User: The target is a bacterial DUF4440 domain-containing protein: MNSDHDILTALNRDYINSVQTCDVKRFDEILAPDFYCSNPDRSLVDRAGFLKQTARPIAIRNLKAEDVLIRIIGDAAIIHARTSYVMPDGSAGGGRYTDVWAKIGGQWLAVSAHVTR

The starting binder is an antibody Fv: VH: EVQLQESGPSLVKPSQTLSLTCSVTGDDIDVFINSWIRKFPGNKLEYMGYILNRDKTYYHPSLKSRISITRDTSKNQYYLQLNSVTTEDTATYYCASHIDLVWGAGTTVTVSS VL: DIVLTQSPATLSVTPGDSVSLSCRASQSVSYRLHWYQQKSHESPRLLIKYASILQSGIPSRFSGSGSGTDFTLSINSVETEDFGMYFCQQYNLDPSTFGGGTKLEIK

In silico complex, binder last:
């Protein structure tokens, strides 16, 4: 039996892998219906917009989440992490995200993401 | 606004291949989960399969041996091929977007000798 | 495959009546249940997405509720343009599946 922390750890890994691999199907499974993402360019996209954004080819390589902190507050969870990756020109890149998850009907779903770079 | 339109033959003979085209306007098909659905006489609906970005596909197990879904992003079209059709494949065929939950107008295909 | 059972199969009503249509799943589909209306010779029209979210442009007399295995589409004060077929679809597990439909007809 997996704890909520173990489940959220696996979901965070799926999230990051799905960004790197443009895995629209996996995001369609783990995003809540009312999901929003705050992008580094200050745009706010809804679930459909995020799925379409993710579907487009990604130029960065070796995307990783580091220093992952998962905070569980009742049926809500907040995941903080640093990202690192390799830019197309070979230089190092990175950022930070804060994602909010909610347990809805016994299933953890992403309800918000905020990405800075 | 995303719009989908099916095109292809309305009559196909048994044992032949049914080939349909879905033409998409209003957005790039590369950002969709692009699916085919059919409605049989008697109003039963069957989800046939989909094609994802990067051309990964899923097919309903009952159709897996004879179905193919492909796409051409330069024409903003995706396609259905159904091999070795029988009269039981007579149906109205729809293309649909999984993400936007939008359906095309449908095209009726009759399989008859 | 997840079986969606819709009931009743036919519902005969007078305009102005309020009705509820049922869709029951053979296993949990979480919130990933959509409701469509289809009139003769037309493509399906999305009414409710993700169990309870009213699609833009759909009259507010339509509403959806439920999660998991039991779902309801409600029409408050049926109008003459509402007669036709209604079906549910789940997108939680592959293959996506549809209910058998409920025919809403004039009494």
């Amino acid at each position: 039996m997996n704890s909520d922390h173990d489940i959220l750890t696996a979901l965070n890994r799926d999230y990051i892998n799905s960004v790197q691999t443009c895995d629209v199907k996996r995001f369609d499974e783990i995003l809540a219906p009312d999901f929003y993402c705050s992008n580094p360019d200050r745009s706010l996209v809804d679930r459909a917009g995020f799925l379409k954004q993710t579907a487009r080819p990604i130029a960065i390589r070796n995307l990783k989440a580091e220093d992952v902190l998962i905070r569980i507050i009742g049926d809500a969870a907040i995941i903080h992490a640093r990202t690192s990756y390799v830019m197309p020109d070979g230089s190092a890149g990175g950022g930070r995200y804060t994602d909010v998850w909610a347990k809805i009907g016994g299933q953890w779903l992403a309800v918000s993401a905020h990405v800075t770079r | 606004e995303v719009q989908l339109q099916e095109s292809g033959p309305s009559l196909v003979k048994p044992s032949q291949t049914l080939s349909l085209t879905c033409s998409v306007t209003g957005d790039d098909i590369d950002v969709f989960i692009n699916s085919w659905i059919r409605k049989f006489p008697g109003n039963k609906l069957e989800y046939m399969g989909y094609i994802l970005n990067r051309d990964k596909t899923y097919y309903h197990p009952s159709l897996k041996s004879r179905i193919s879904i492909t796409r051409d992003t330069s024409k903003n079209q995706y396609y259905l091929q159904l091999n070795s059709v029988t009269t039981e494949d007579t149906a109205t065929y729809y293309c649909a977007s999984h993400i936007d939950l939008v359906w095309g107008a449908g095209t009726t295909v009759t399989v008859s000798s | 495959d997840i079986v969606l059972t819709q009931s009743p199969a036919t519902l005969s009503v007078t305009p102005g009546d309020s009705v509820s249509l049922s869709c029951r799943a053979s296993q949990s589909v979480s919130y990933r249940l959509h409701w469509y209306q289809q009139k003769s010779h037309e493509s399906p029209r999305l009414l409710i997405k993700y169990a309870s979210i009213l699609q833009s442009g759909i009259p507010s007399r339509f509403s959806g509720s439920g999660s998991g295995t039991d779902f309801t589409l409600s029409i408050n004060s049926v109008e003459t343009e509402d007669f036709g077929m209604y079906f549910c679809q789940q997108y939680n597990l592959d293959p996506s599946t549809f209910g058998g439909g409920t025919k809403l007809e004039i009494k």

Where do they meet?

Reply: The site is mostly helical, spanning target Thr21 to Pro33 and Arg47 to Arg56, along with strand residues Gln107 and Leu109. Numbering is sequential along each chain. All structures and binding outcomes here are computed, not measured.

User: Does VL Arg32 to Tyr make the binder less effective?

Reply: Yes, it is predicted to be less effective. Arginine forms a salt bridge and a backbone hydrogen bond with target Asp28, whereas tyrosine bonds to the backbone of target Leu31. Losing the charge pair probably outweighs any relief from repulsion by target Arg47.

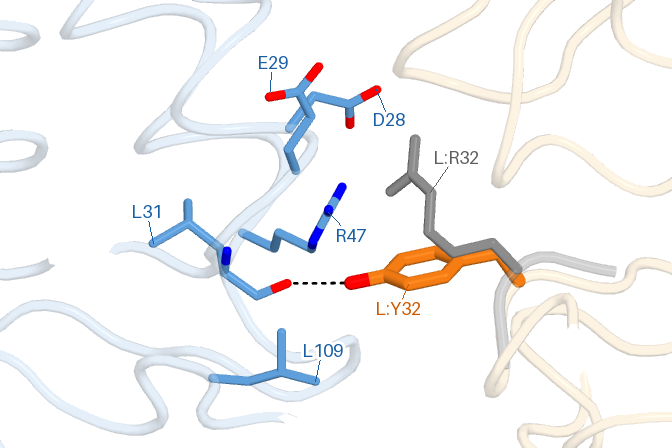
VL Arg32 to Tyr near target Asp28, Leu31 and Arg47, with the old side chain gray, the new orange and the target blue. The close-ups each come from a single predicted structure, whose polar contacts are dashed; a bond that most other predictions lack is treated as absent in the text.

User: Where does VH Ile99 to Val with VL Tyr50 to Ser land relative to the start?

Reply: Far below it in predicted binding. The isoleucine rests against target Ala48 and Leu51, while the tyrosine covers target Pro33 and hydrogen-bonds to Arg47. Smaller side chains may leave gaps, but the mutant cannot be placed reliably.

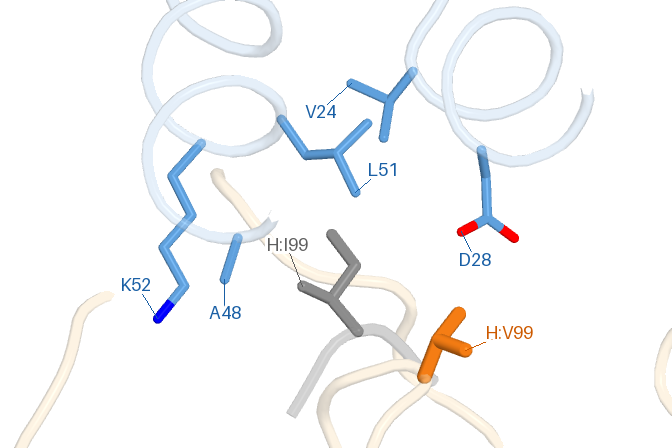
VH Ile99 to Val, overlaid on the earlier pose, near target Ala48 and Leu51.

User: Where does VH Ile33 to Phe stand?

Reply: Ahead in the predictions, so it becomes the current lead. Isoleucine touches target Val24, while the larger ring reaches target Asp28, plausibly filling the interface better. VH Ile99 also gains contact with target Lys52.

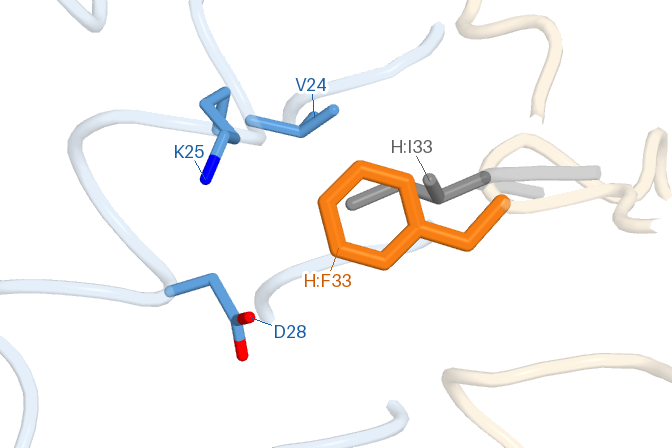
VH Ile33 to Phe near target Val24, Lys25 and Asp28.

User: Would VH Asn53 to Tyr with VL Ser30 to Arg bind more strongly or weakly?

Reply: Much more weakly, as modelled. The asparagine hydrogen-bonds to the backbone of target Cys22 and Ala55, while the serine only grazes target Gln107. No dependable pose emerges to show what replaces these contacts.

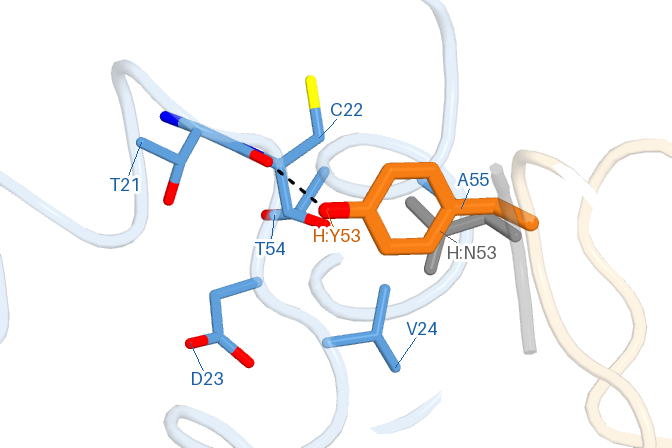
VH Asn53 to Tyr near target Cys22, Val24 and Ala55.

User: Is VH Phe32 to Asp with VH Asn53 to Tyr a gain, a loss or neutral?

Reply: A predicted loss. Aspartate gives up the phenylalanine's contact with target Ala55, and tyrosine leans on target Cys22 without making either of asparagine's backbone bonds. Both mutations may contribute.

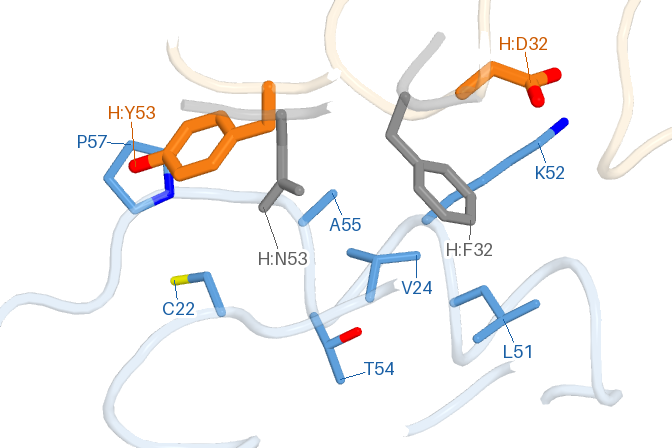
VH Asn53 to Tyr and Phe32 to Asp near target Cys22, Leu51 and Ala55.

User: What happens with VH Asn53 to Tyr alone?

Reply: Predicted binding deteriorates sharply. The mutant finds no reliable pose, suggesting that a bulky ring cannot replace a small amide bridging two stretches of target backbone. The contacts do not explain why adding VH Asp32 softens the loss.

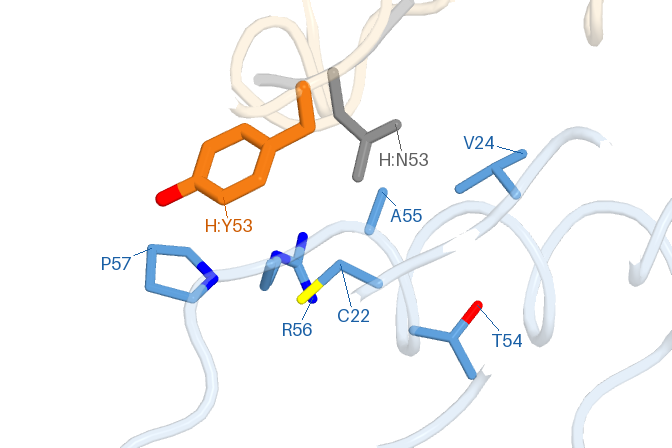
VH Asn53 to Tyr near target Cys22, Ala55 and Pro57.

User: Do VH Asp30 to Glu, VH Leu52 to Ser and VL Asn92 to Arg make the binder less effective?

Reply: Yes, according to the prediction. The VH mutations remove faint contacts with target Arg56 and Lys25, and the new arginine merely brushes target Gln107. VH Arg54 gains a salt bridge to target Asp23, so the contacts offer no clear cause.

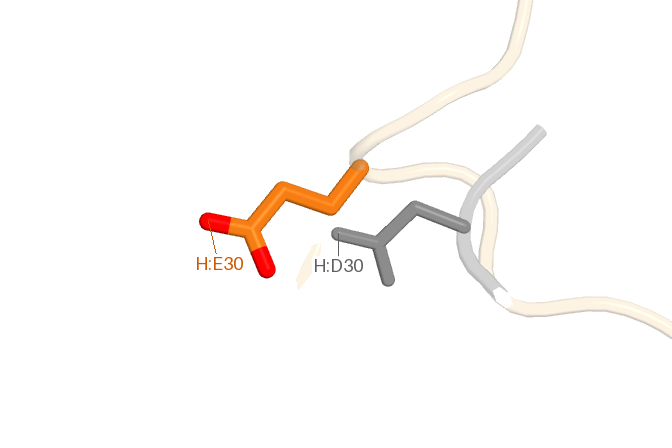
VH Asp30 to Glu, with no target residue close enough to draw.

User: Where does a mutant with VH Asn53 to Tyr, VH Arg54 to Asn and VL Ser30 to Arg land?

Reply: Far below the current lead, as computed. Its pose is uncertain. The original arginine and serine only skim the target, so losing the backbone bonds of VH Asn53 is the likeliest cause.

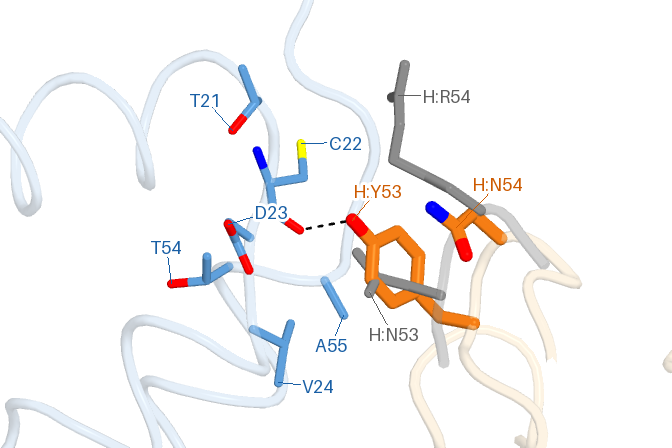
VH Asn53 to Tyr and Arg54 to Asn near target Thr21, Cys22 and Ala55.

User: Where do VH Phe32 to Thr, VH Asn53 to Leu and VL Ile53 to Trp leave the binder?

Reply: Far behind the current lead in predicted binding. Threonine loses contact with target Ala55; leucine touches that residue, but its side chain cannot hydrogen-bond. Tryptophan keeps isoleucine's contact with target Pro33 and adds Asp34, apparently too little to compensate.

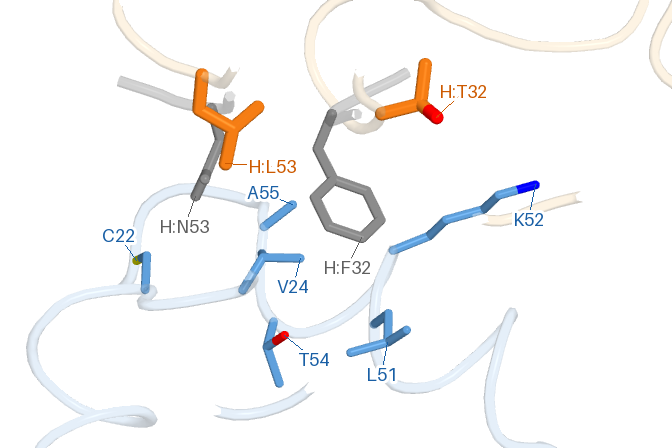
VH Asn53 to Leu and Phe32 to Thr near target Cys22, Leu51 and Ala55.

User: Would VH Ile29 to Met, Phe32 to Met and Phe33 to Ile give a stronger or weaker binder?

Reply: A weaker one is expected. The two rings lie against target Ala55 and Asp28, and neither replacement holds a contact, which suggests lost packing. VH position 29 stays off the target either way.

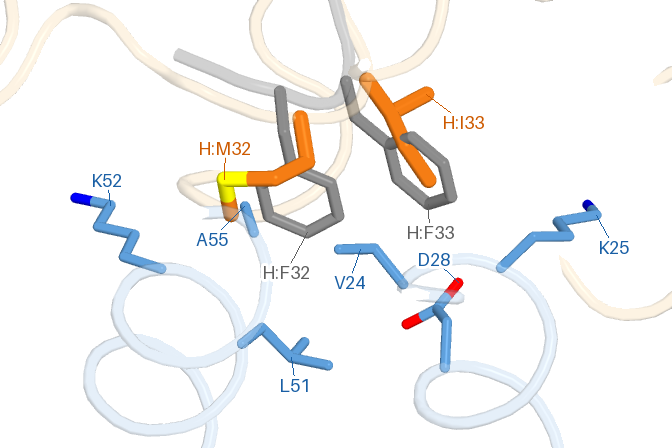
VH Phe32 to Met and Phe33 to Ile near target Val24, Asp28 and Ala55.

User: What happens with VH Ile29 to Ala, Phe33 to Ile and Arg54 to Lys?

Reply: Predicted binding improves, and all three enter the current lead. Lysine hydrogen-bonds to the backbone of target Thr21, which arginine only grazes. Neither alanine nor isoleucine holds a target contact, but VH Asp28 and Asp30 gain salt bridges to target Lys52 and Arg56. The loop may settle differently, offsetting the lost ring, though no single mutation can be credited.

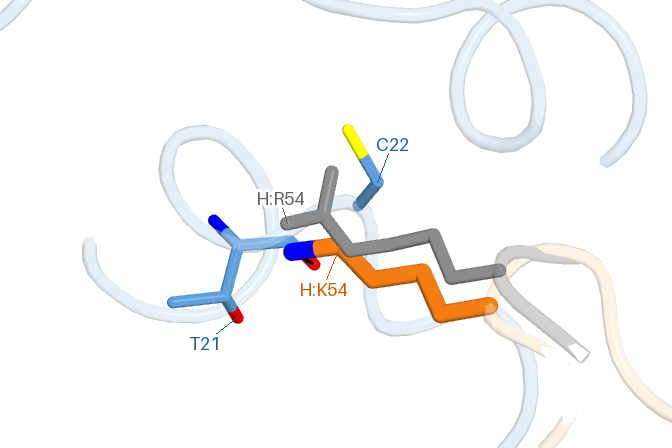
VH Arg54 to Lys near target Thr21 and Cys22.

User: Do VH Val31 to Glu and Asn53 to Val make the binder less effective?

Reply: Yes, far less in the prediction. VH Val31 sits against target Lys52, Ala55 and Arg56, and the mutant has no trustworthy pose. Glutamate might suit those basic neighbours, but valine cannot reproduce asparagine's side-chain hydrogen bonds.

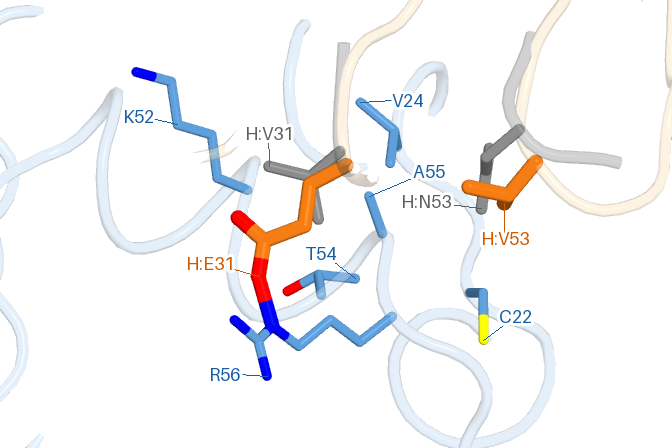
VH Val31 to Glu and Asn53 to Val near target Cys22, Lys52 and Arg56.

User: Where does VH Asn53 to Tyr land when made on this lead?

Reply: Far below it, as modelled. The ring meets target Cys22 and Pro57, but asparagine's backbone bonds vanish, as does the bond from VH Lys54 to target Thr21. Packing seems a poor substitute for them.

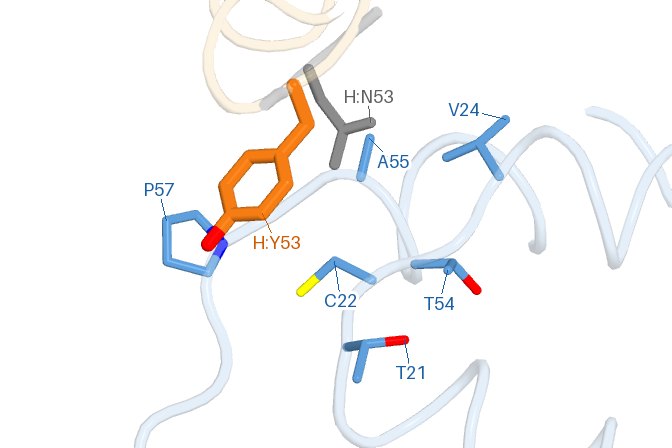
VH Asn53 to Tyr near target Thr21, Cys22 and Pro57.

User: Where does VH Asn34 to Trp stand?

Reply: Far behind the current lead in predicted binding. Neither side chain steadily touches the target, so direct contacts do not explain it. The bulky indole may disturb the antibody's own packing; elsewhere, VL Tyr50 stops resting against target Arg47.

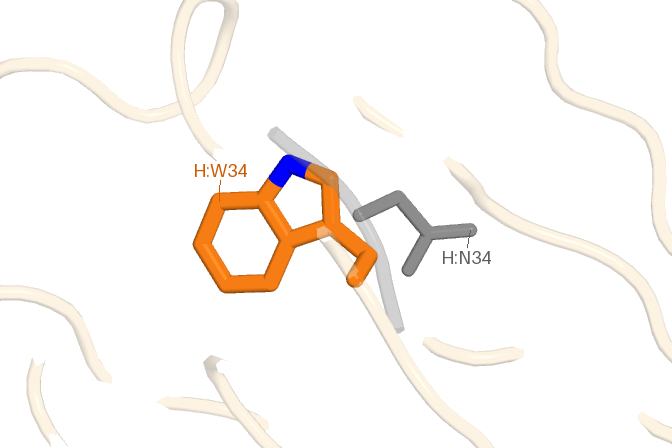
VH Asn34 to Trp, with no target residue close enough to draw.

User: Is VL Tyr31 to Ser a gain, a loss or neutral?

Reply: A large predicted loss. Tyrosine covers target Pro33 and Leu109, whereas serine makes no lasting contact and the pose shifts. That nonpolar patch appears to need a large side chain.

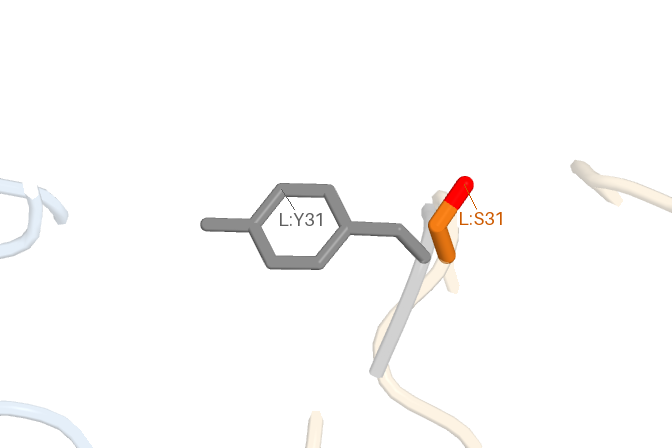
VL Tyr31 to Ser, with the old binder overlaid on the new pose and no target residue close enough to draw.

User: What happens with VH Ile33 to Phe and VL Tyr91 to Thr?

Reply: Binding is expected to improve, and both join the current lead. Where isoleucine has no steady contact, phenylalanine meets target Val24, Lys25 and Asp28. VH Phe32 gains target Val24, Leu51 and Lys52 as VH Val31 loses its contacts. Neither residue at VL position 91 engages the target, so its share is unclear.

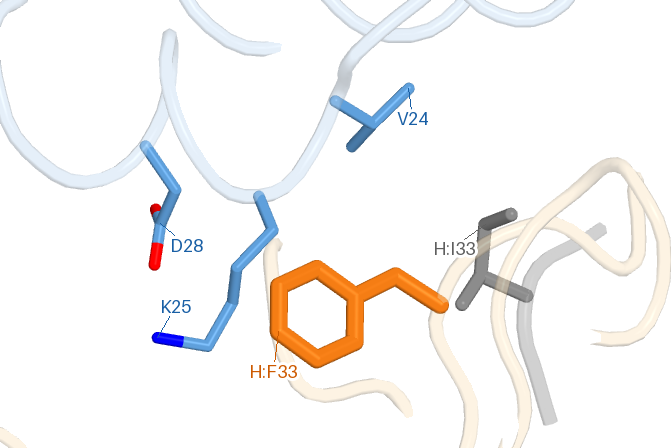
VH Ile33 to Phe near target Val24, Lys25 and Asp28.

User: Would VH Ala29 to Ile with VH Phe32 to Asn be stronger or weaker?

Reply: Weaker, by prediction. Phenylalanine spans target Val24, Leu51, Lys52 and Ala55, while asparagine just brushes Lys52. VH position 29 remains out of contact, so the lost ring is the likelier cause.

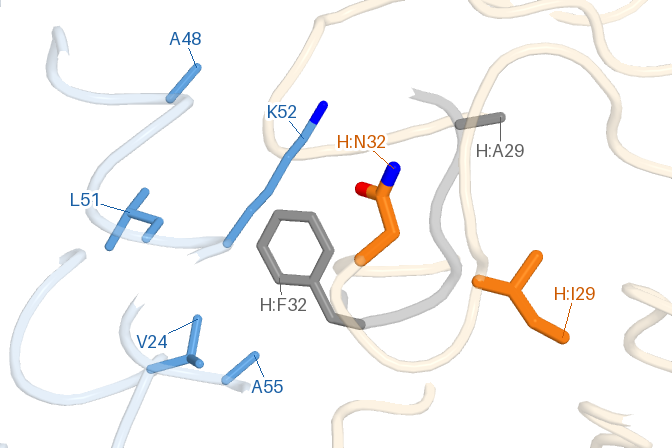
VH Phe32 to Asn and Ala29 to Ile near target Val24, Leu51 and Lys52.

User: Which design is best overall?

Reply: The one carrying VH Ile29 to Ala, Ile33 to Phe and Arg54 to Lys, plus VL Tyr91 to Thr. It is predicted to bind far better than the start, with a confidently modelled interface.

Its sequence is: VH: EVQLQESGPSLVKPSQTLSLTCSVTGDDADVFFNSWIRKFPGNKLEYMGYILNKDKTYYHPSLKSRISITRDTSKNQYYLQLNSVTTEDTATYYCASHIDLVWGAGTTVTVSS VL: DIVLTQSPATLSVTPGDSVSLSCRASQSVSYRLHWYQQKSHESPRLLIKYASILQSGIPSRFSGSGSGTDFTLSINSVETEDFGMYFCQQTNLDPSTFGGGTKLEIK

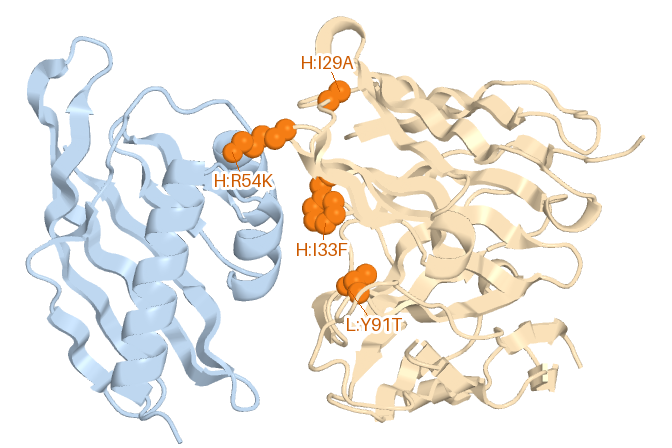
The final complex, with the target pale blue, the binder pale orange and side chains that differ from the start as orange spheres.

User: What does this target want from a binder?

Reply: The predictions favor a small amide at VH position 53, bonding to the backbone of target Cys22 and Ala55, with VH Lys54 reaching target Thr21. They also favor aromatic packing: VH Phe32 and Phe33 against the helices around target Val24, and VL Tyr31 over target Pro33 and Leu109. VL Arg32 suits the acidic stretch at target Asp28 and Glu29. VH Ile99 and VL Tyr50 look worth keeping, although they are only changed together.

The predictions argue against tyrosine or aliphatic residues at VH position 53, tryptophan at VH position 34, tyrosine at VL position 32, and giving up the rings at VH position 32 or VL position 31.